The target is a DUF2383 domain-containing protein from Streptomycetaceae: MSGASEGRSGSAVKAPGRREGRTRRGWRLWGRKDRGGSDAVPTGVAASMVTSGGLLLAMVEDLRMRGDSGPEDVRPLADTFARHLAAKEATVRKVLERRGESVELVRRDRQEGELIQGILDRTLIGRHPEDTRLLTIDGALAQMYQYLFHERRDLVPALERAVPEDESRTLASAFEEANR

The starting design is a 65-residue minibinder: MSPERRERMARAFGRVLAYGNPKAEAEAVVREVEAEGDLEAAAIMRRSRGLPPLSPELQRRLDAQ

Predicted complex (target, then binder):
């Protein structure tokens, strides 16, 4: 009987995702076939959220390159992040909460976003000694990076599973209007 | 930063976010971006993901642009 002699072939020969299923849904297919990658972002409201995240990270890099940022330099980032969170609340969080299966994810996403916004807001009003203000800014920037990658890791797949394409396009328009 | 540069960087970071977080996947994406010739985006991606910087050759090409 052949059972035991075939056990190793199962672990070595059936590399997951090497079959056609990976090519139909793989993000690598997008990267290889897109026109230089400019249109590689997800569609619908997920794309709107990721695009907004790209702007936030560009603003973070601008602050890091300056090296001597003060409260007024942080204000554009804080304002843009507030709009990003408001747009997410009105669209992404609302639709995922209605589905019921992502409630804990949405709760954590809201709490983490509020924490980061709070740090940025305290920096704006200058409640820290000047020496520690720069350290607070660096901390908030690092948290912003992680937050936006958590959106990509968790919220984007949740949206793709939960939201039909037509509704996603409608939510994208609503997101973009709220983020204006 | 100029509005045009901010927009380019925003698109580059949007690509980084779109392609996800695992370091191995980030490096594969960055290599494709480099092959496409978008060296500014590739440099930004390498720094933001903690990857090695552009090669000296690629950095010289970026600096010449």

The site is a largely helical surface of the target. It includes a stretch from V50 to M65 that is mostly small or hydrophobic apart from the acidic E61 and D62, along with Y145, L148, F149, R152 and a loop from S38 to P42. Each step makes one or more swaps in the binder and is compared with the incumbent, the best design so far. All structures and outcomes here are computed, so they are plausible forecasts that no experiment has checked.

Could R5Y, F13V and E32M together boost predicted affinity for the target? R5 has no steady contact, E32 only grazes the target's G31, and F13, in the first helix, lies against the target's G54, L57, A58, E61 and Y145.

No, they are predicted to reduce binding sharply, and the model cannot place the variant with confidence. Valine is too short to cover the same surface as a phenyl ring, which makes F13V the natural suspect, although this step does not isolate it.

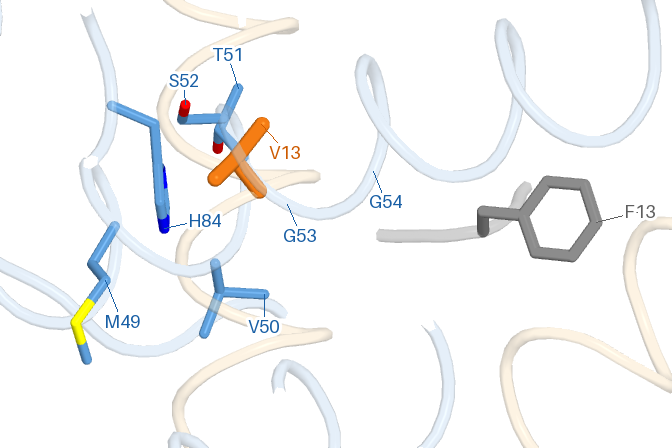
F13V laid onto the earlier pose near target V50, G53 and G54, with the old side chain gray, the new one orange and target residues blue. Each close-up shows one of several predicted models, with close polar atoms joined by dashes; the discussion ignores those that don't recur across predictions.

Can I order G20N without worrying about losing binding? G20 sits in the loop after the first helix and brushes the target's F149 and R152.

No, binding is expected to drop, and no reliable pose emerges. Glycine allows tight turns and close approaches, so a side chain here may strain the loop or crowd the target.

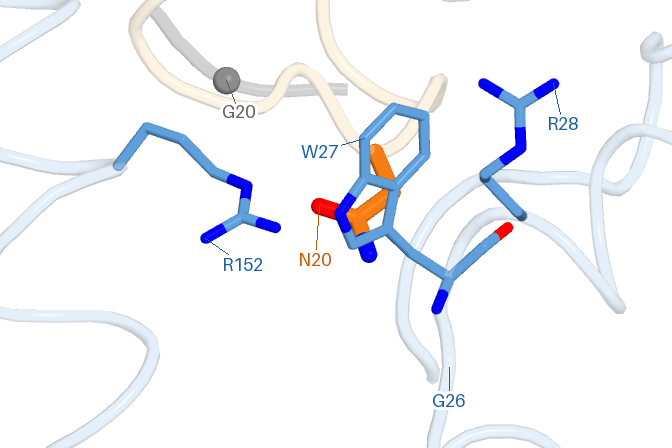
G20N laid onto the earlier pose, with target W27, R28 and R152.

What happens to binding in the variant with R5L, L17V and V29E? R5 and V29 make no lasting contact. L17 nestles against the target's G53, L57, L148 and F149, and its backbone hydrogen-bonds to the target's R152.

It is predicted to go far down, and the binder's placement becomes uncertain. Valine has less reach than leucine and suits a helix less well, so L17V may leave that hydrophobic patch underfilled. The other swaps could also contribute.

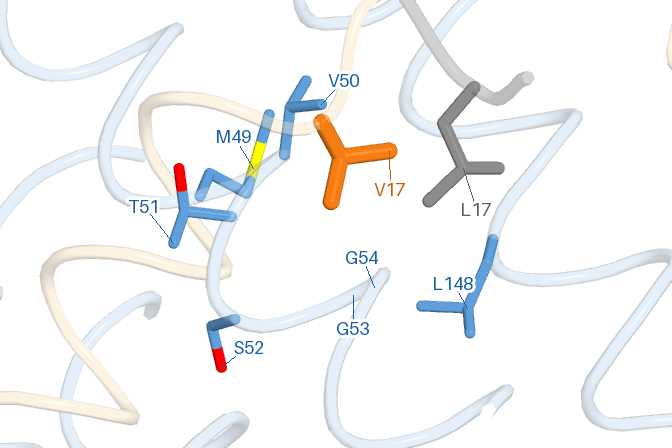
L17V laid onto the earlier pose, with target V50, G53, G54 and L148.

In which direction do A10V, G20N and S48A push binding? A10 rests on the target's L55, G20 skims its F149 and R152, and S48, in the third helix, lightly touches its E61 and Y145.

Steeply downward, by prediction, with no dependable pose. G20N is already unfavorable alone. A branched valine might add crowding against the target's L55, but the separate effects cannot be told apart.

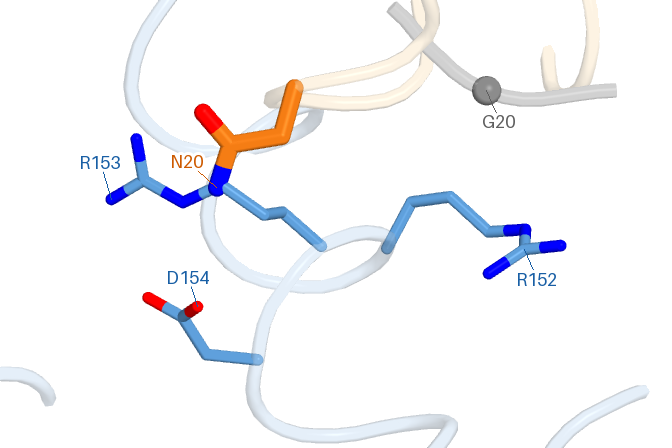
G20N laid onto the earlier pose, with target R152, R153 and D154.

Do A28R, S48A and R49Y do anything to binding at all? A28 has no regular partner on the target, S48 grazes the target's E61 and Y145, and R49 leans on its F149.

Yes, they are predicted to strengthen it, and this variant becomes the incumbent. R28 and Y49 hold no steady contact, and A48 only brushes the target's Y145. The pose shifts, however, bringing the binder's Y19 onto the target's V41 and the binder's P22 onto the target's F149. The gain may come from this reseating, and no single swap can claim it.

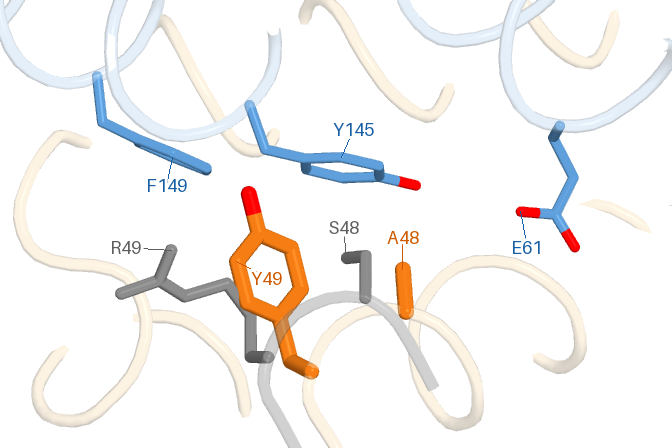
S48A and R49Y, with target E61, Y145 and F149.

Could F13L raise the binder's modelled affinity? In the incumbent, F13 covers the target's G54, L57, A58 and E61.

No, it is expected to lower it a great deal, and the model finds no convincing pose. Leucine is hydrophobic too, so that property alone seems insufficient. The target's small G54 and A58 probably leave a shallow hollow that a broad, flat ring fills better.

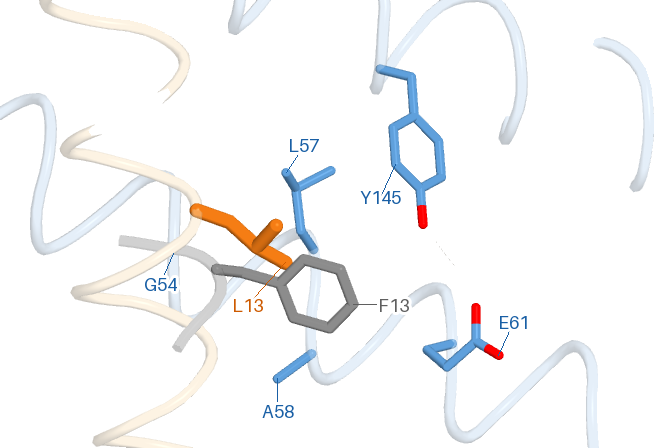
F13L laid onto the earlier pose, with target G54, L57, A58, E61 and Y145.

Can I order Y19V and expect to keep binding? Y19, in the loop after the first helix, lies on the target's V41.

Yes, binding should improve, according to the model, and the swap is kept. V19 gives up that contact and just reaches the target's R152. The contacts do not explain the gain, though a smaller side chain may let the binder's loop settle more easily.

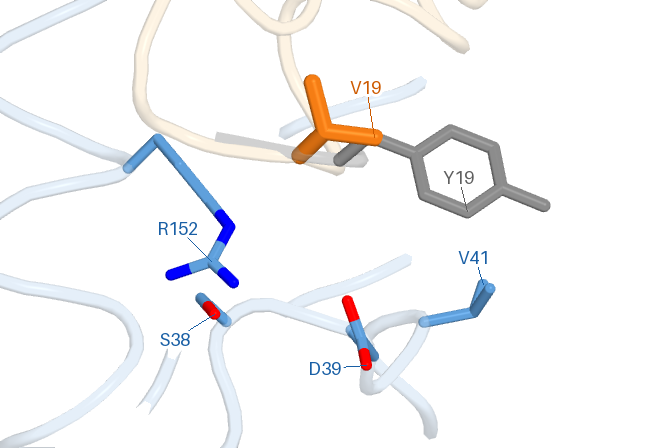
Y19V, with target S38, D39, V41 and R152.

What becomes of binding in the P22M variant? P22, at the start of the second helix, sits against the target's F149.

It is predicted to fall a long way, and the pose is no longer trustworthy. Proline stiffens the backbone and offers a compact ring to an aromatic neighbor. A flexible methionine plausibly loses both benefits.

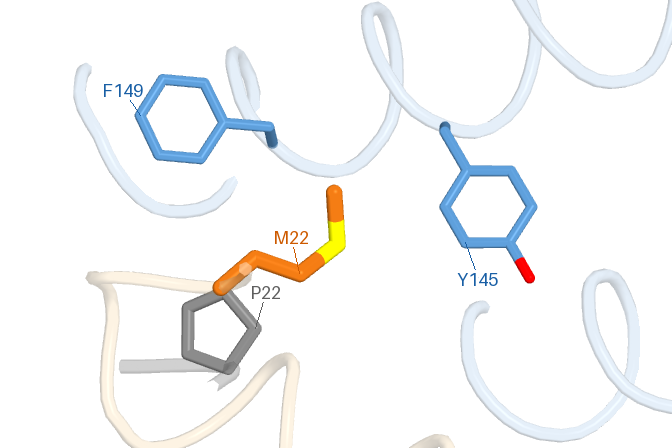
P22M, with target Y145 and F149.

Which way do M9R, V19A and R47F move binding? All three old residues make only glancing contacts with the target: M9 with A58 and E61, V19 with R152, and R47 with M65.

Far downward, the model predicts, and it settles on no firm pose. Light contacts evidently do not guarantee freedom to change. R47F removes a positive charge near an acidic patch and M9R puts one beside the target's nonpolar A58, but the cause remains unresolved.

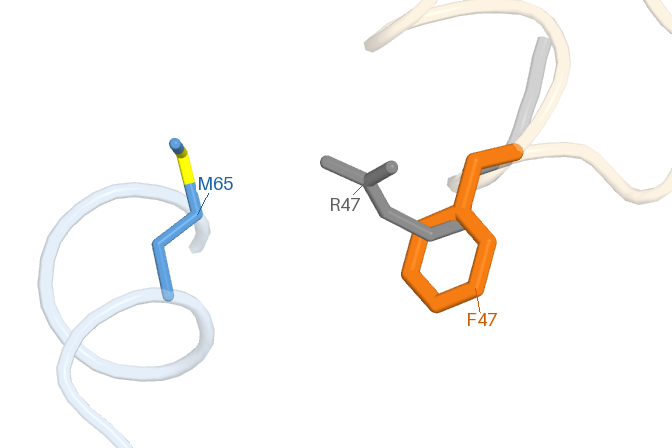
R47F laid onto the earlier pose, with target M65.

Does A48V have any effect on binding? A48 now rests against the target's E61.

Yes, it is expected to weaken it greatly. V48 touches both E61 and Y145 on the target, but the pose shifts and the binder's Y49 loses the contact it has by now made with Y145. The added bulk probably wedges the third helix out of place, so touching more residues need not mean fitting better.

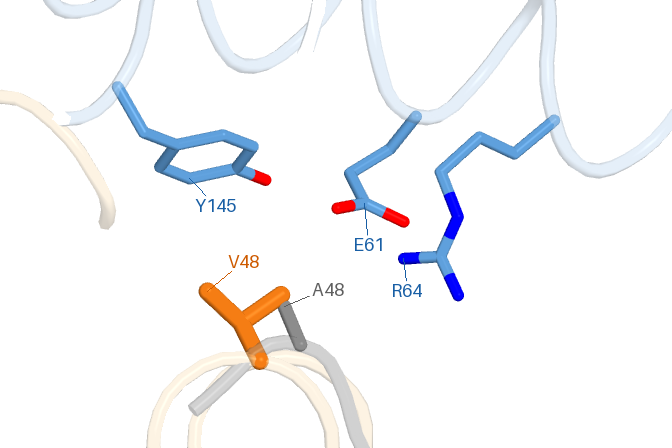
A48V, with target E61, R64 and Y145.

Could M45I boost predicted affinity? M45 lies in the third helix and has no steady contact with the target.

Yes, it is predicted to boost binding by a wide margin, giving a new incumbent. I45 also stays off the target, and the changes appear elsewhere. The binder's M1 gains a backbone hydrogen bond to the target's D62, M9 settles on the target's E61, and A48 moves from that E61 to the target's Y145. A stiffer, branched side chain may adjust the binder's internal packing and so present its helices better.

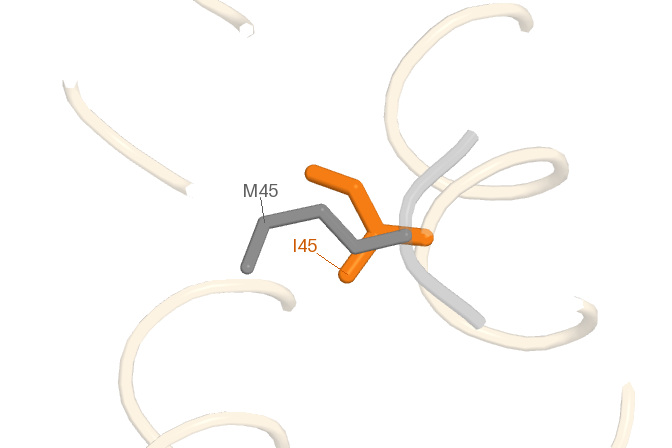
M45I, with no target residue close enough to be drawn.

Can I order F13Y without risking binding? F13 currently spans the target's G54, L57, A58, E61 and Y145.

No, modelled binding drops steeply. Y13 keeps the other contacts but loses the target's Y145, as does the binder's A48. The only addition is a hydroxyl, which probably lacks room or a good polar partner here. Even a closely related aromatic ring appears to be a poor substitute.

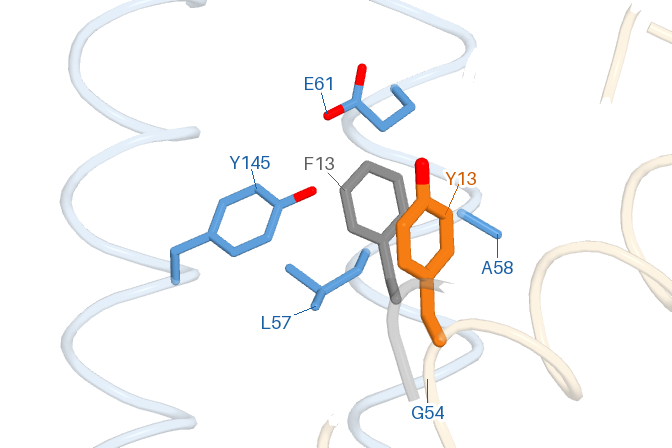
F13Y, with target G54, L57, A58, E61 and Y145.

What happens to binding with R6N? In the incumbent, R6 forms a salt bridge from the first helix to the target's D62.

It is expected to go down substantially. The shorter, neutral N6 lies against the target's L55, and the binder's R5 takes over the bridge to D62. Meanwhile M1 loses its hydrogen bond to that aspartate and M9 leaves the target's E61. The replacement bridge apparently cannot hold the start of the helix in the same position.

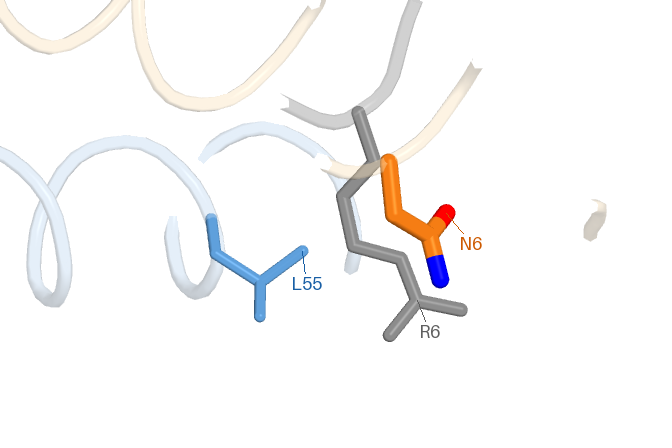
R6N beside target L55, with the old binder laid onto the new pose.

In which direction does F13M push binding? The phenyl ring being replaced contacts the target's G54, L57, A58, E61 and Y145.

Strongly downward in the prediction, with no well-defined pose. Methionine is long and hydrophobic, but it is also narrow and flexible. Taken with the leucine and tyrosine results, this suggests that the surface selects for the particular shape of phenylalanine.

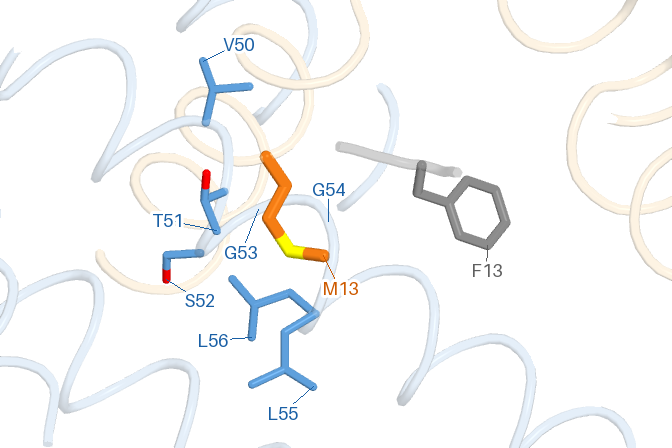
F13M laid onto the earlier pose, with target V50, G53, G54 and L55.

Do M1L, E40D and I44L make any difference to binding? M1 lies on the target's D62 and hydrogen-bonds to it through the backbone. In the third helix, E40 grazes the target's M65, while I44 presses on its E61 and M65.

Yes, they are predicted to weaken it severely, leaving the pose in doubt. Each swap keeps the chemical class while altering length or branching. That suggests shape matters around this end of the target helix, without showing which swap is responsible.

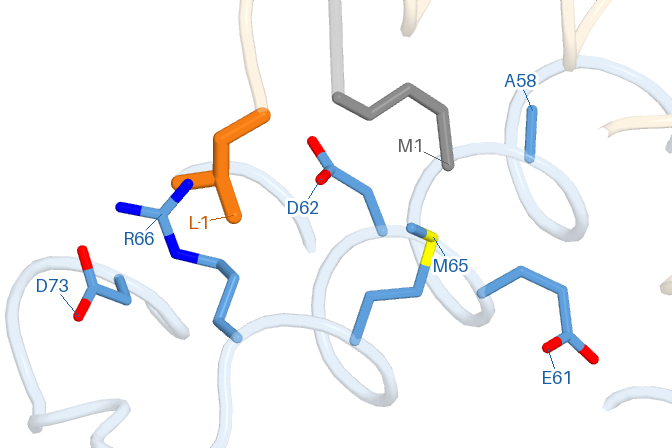
M1L laid onto the earlier pose, with target A58, E61, D62 and M65.

Could I44L alone improve computed affinity? I44 bridges the target's E61 and M65.

No, it is predicted to reduce binding greatly. L44 retains only the target's M65. The binder also loses M1's hydrogen bond and R6's salt bridge to the target's D62, along with M9's contact with the target's E61. Moving the branch point seems to disturb how both the first and third helices sit, which could be enough to explain the previous step.

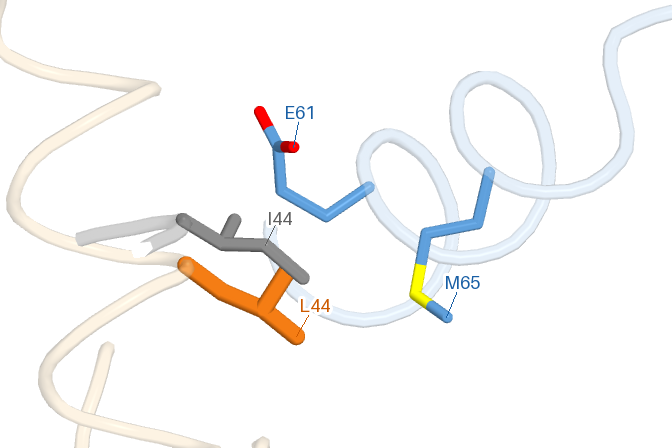
I44L, with target E61 and M65.

Can I order M1L, F13V and P22Q together without losing binding? M1 holds the target's D62, F13 covers its patch from G54 to E61 plus Y145, and P22 meets its F149.

No, binding is expected to drop far, and the model cannot dock the variant reliably. Positions 13 and 22 have each fared badly when changed alone, so either could account for this. The effect of M1L remains unknown.

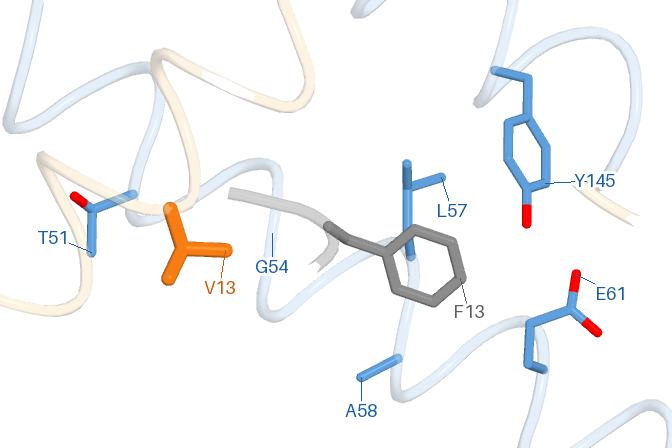
F13V laid onto the earlier pose, with target G54, L57, A58, E61 and Y145.

How does binding respond in the G14F variant? G14, in the first helix, sits just within reach of the target's V50 and G54.

It is predicted to go down sharply, and no credible pose remains. Facing glycines let helices approach closely, and a phenyl ring here probably props them apart. A light contact can signal a lack of room as easily as a gap to fill.

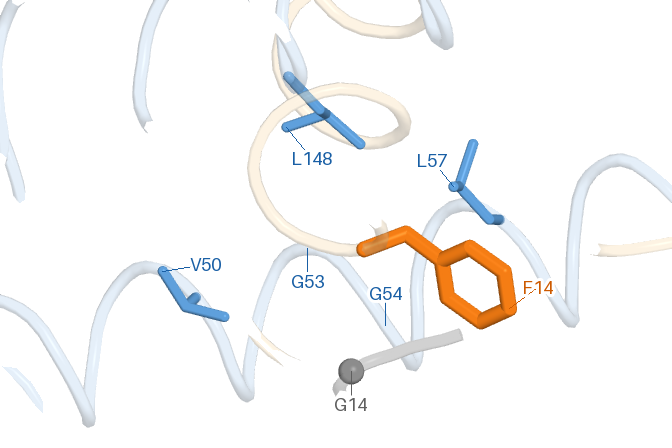
G14F laid onto the earlier pose, with target V50, G53, G54, L57 and L148.

The best design overall carries Y19V, A28R, M45I, S48A and R49Y. It is predicted to bind far better than the starting design, with a confidently modelled interface: MSPERRERMARAFGRVLAVGNPKAEAERVVREVEAEGDLEAAAIIRRAYGLPPLSPELQRRLDAQ

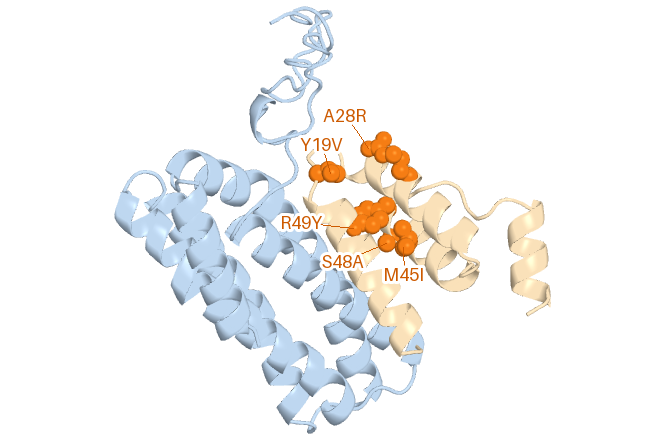
The final complex, with the target pale blue, the binder pale orange and side chains that differ from the start as orange spheres.

The predictions favor a binder whose first helix lies close along the target's hydrophobic surface. Phenylalanine at position 13 is central, covering the target's G54, L57, A58, E61 and Y145, and leucine, methionine and tyrosine all do much worse. Beside it, L17 meets the target's G53, L57 and L148, and A10 meets its L55, although neither is tested alone. Position 14 appears to need very little bulk.

At the target's acidic end, the model favors a long, positive R6 and the backbone of M1 engaging D62, with M9 on E61. The third helix does best with isoleucine at 44 against the target's E61 and M65, a small alanine at 48 against its Y145, and isoleucine at 45 as indirect support.

At the other end, the binder's A18 touches the target's P42 and hydrogen-bonds through its backbone to R152, G20 pairs backbone to backbone with the target's S38, and P22 rests on the target's F149. Glycine at 20 and proline at 22 are worth keeping, and valine is preferred to tyrosine at 19. The changes to avoid, by these predictions, are added bulk at 14 or 48, loss of the charge at 6, and seemingly conservative replacements at 13 or 44.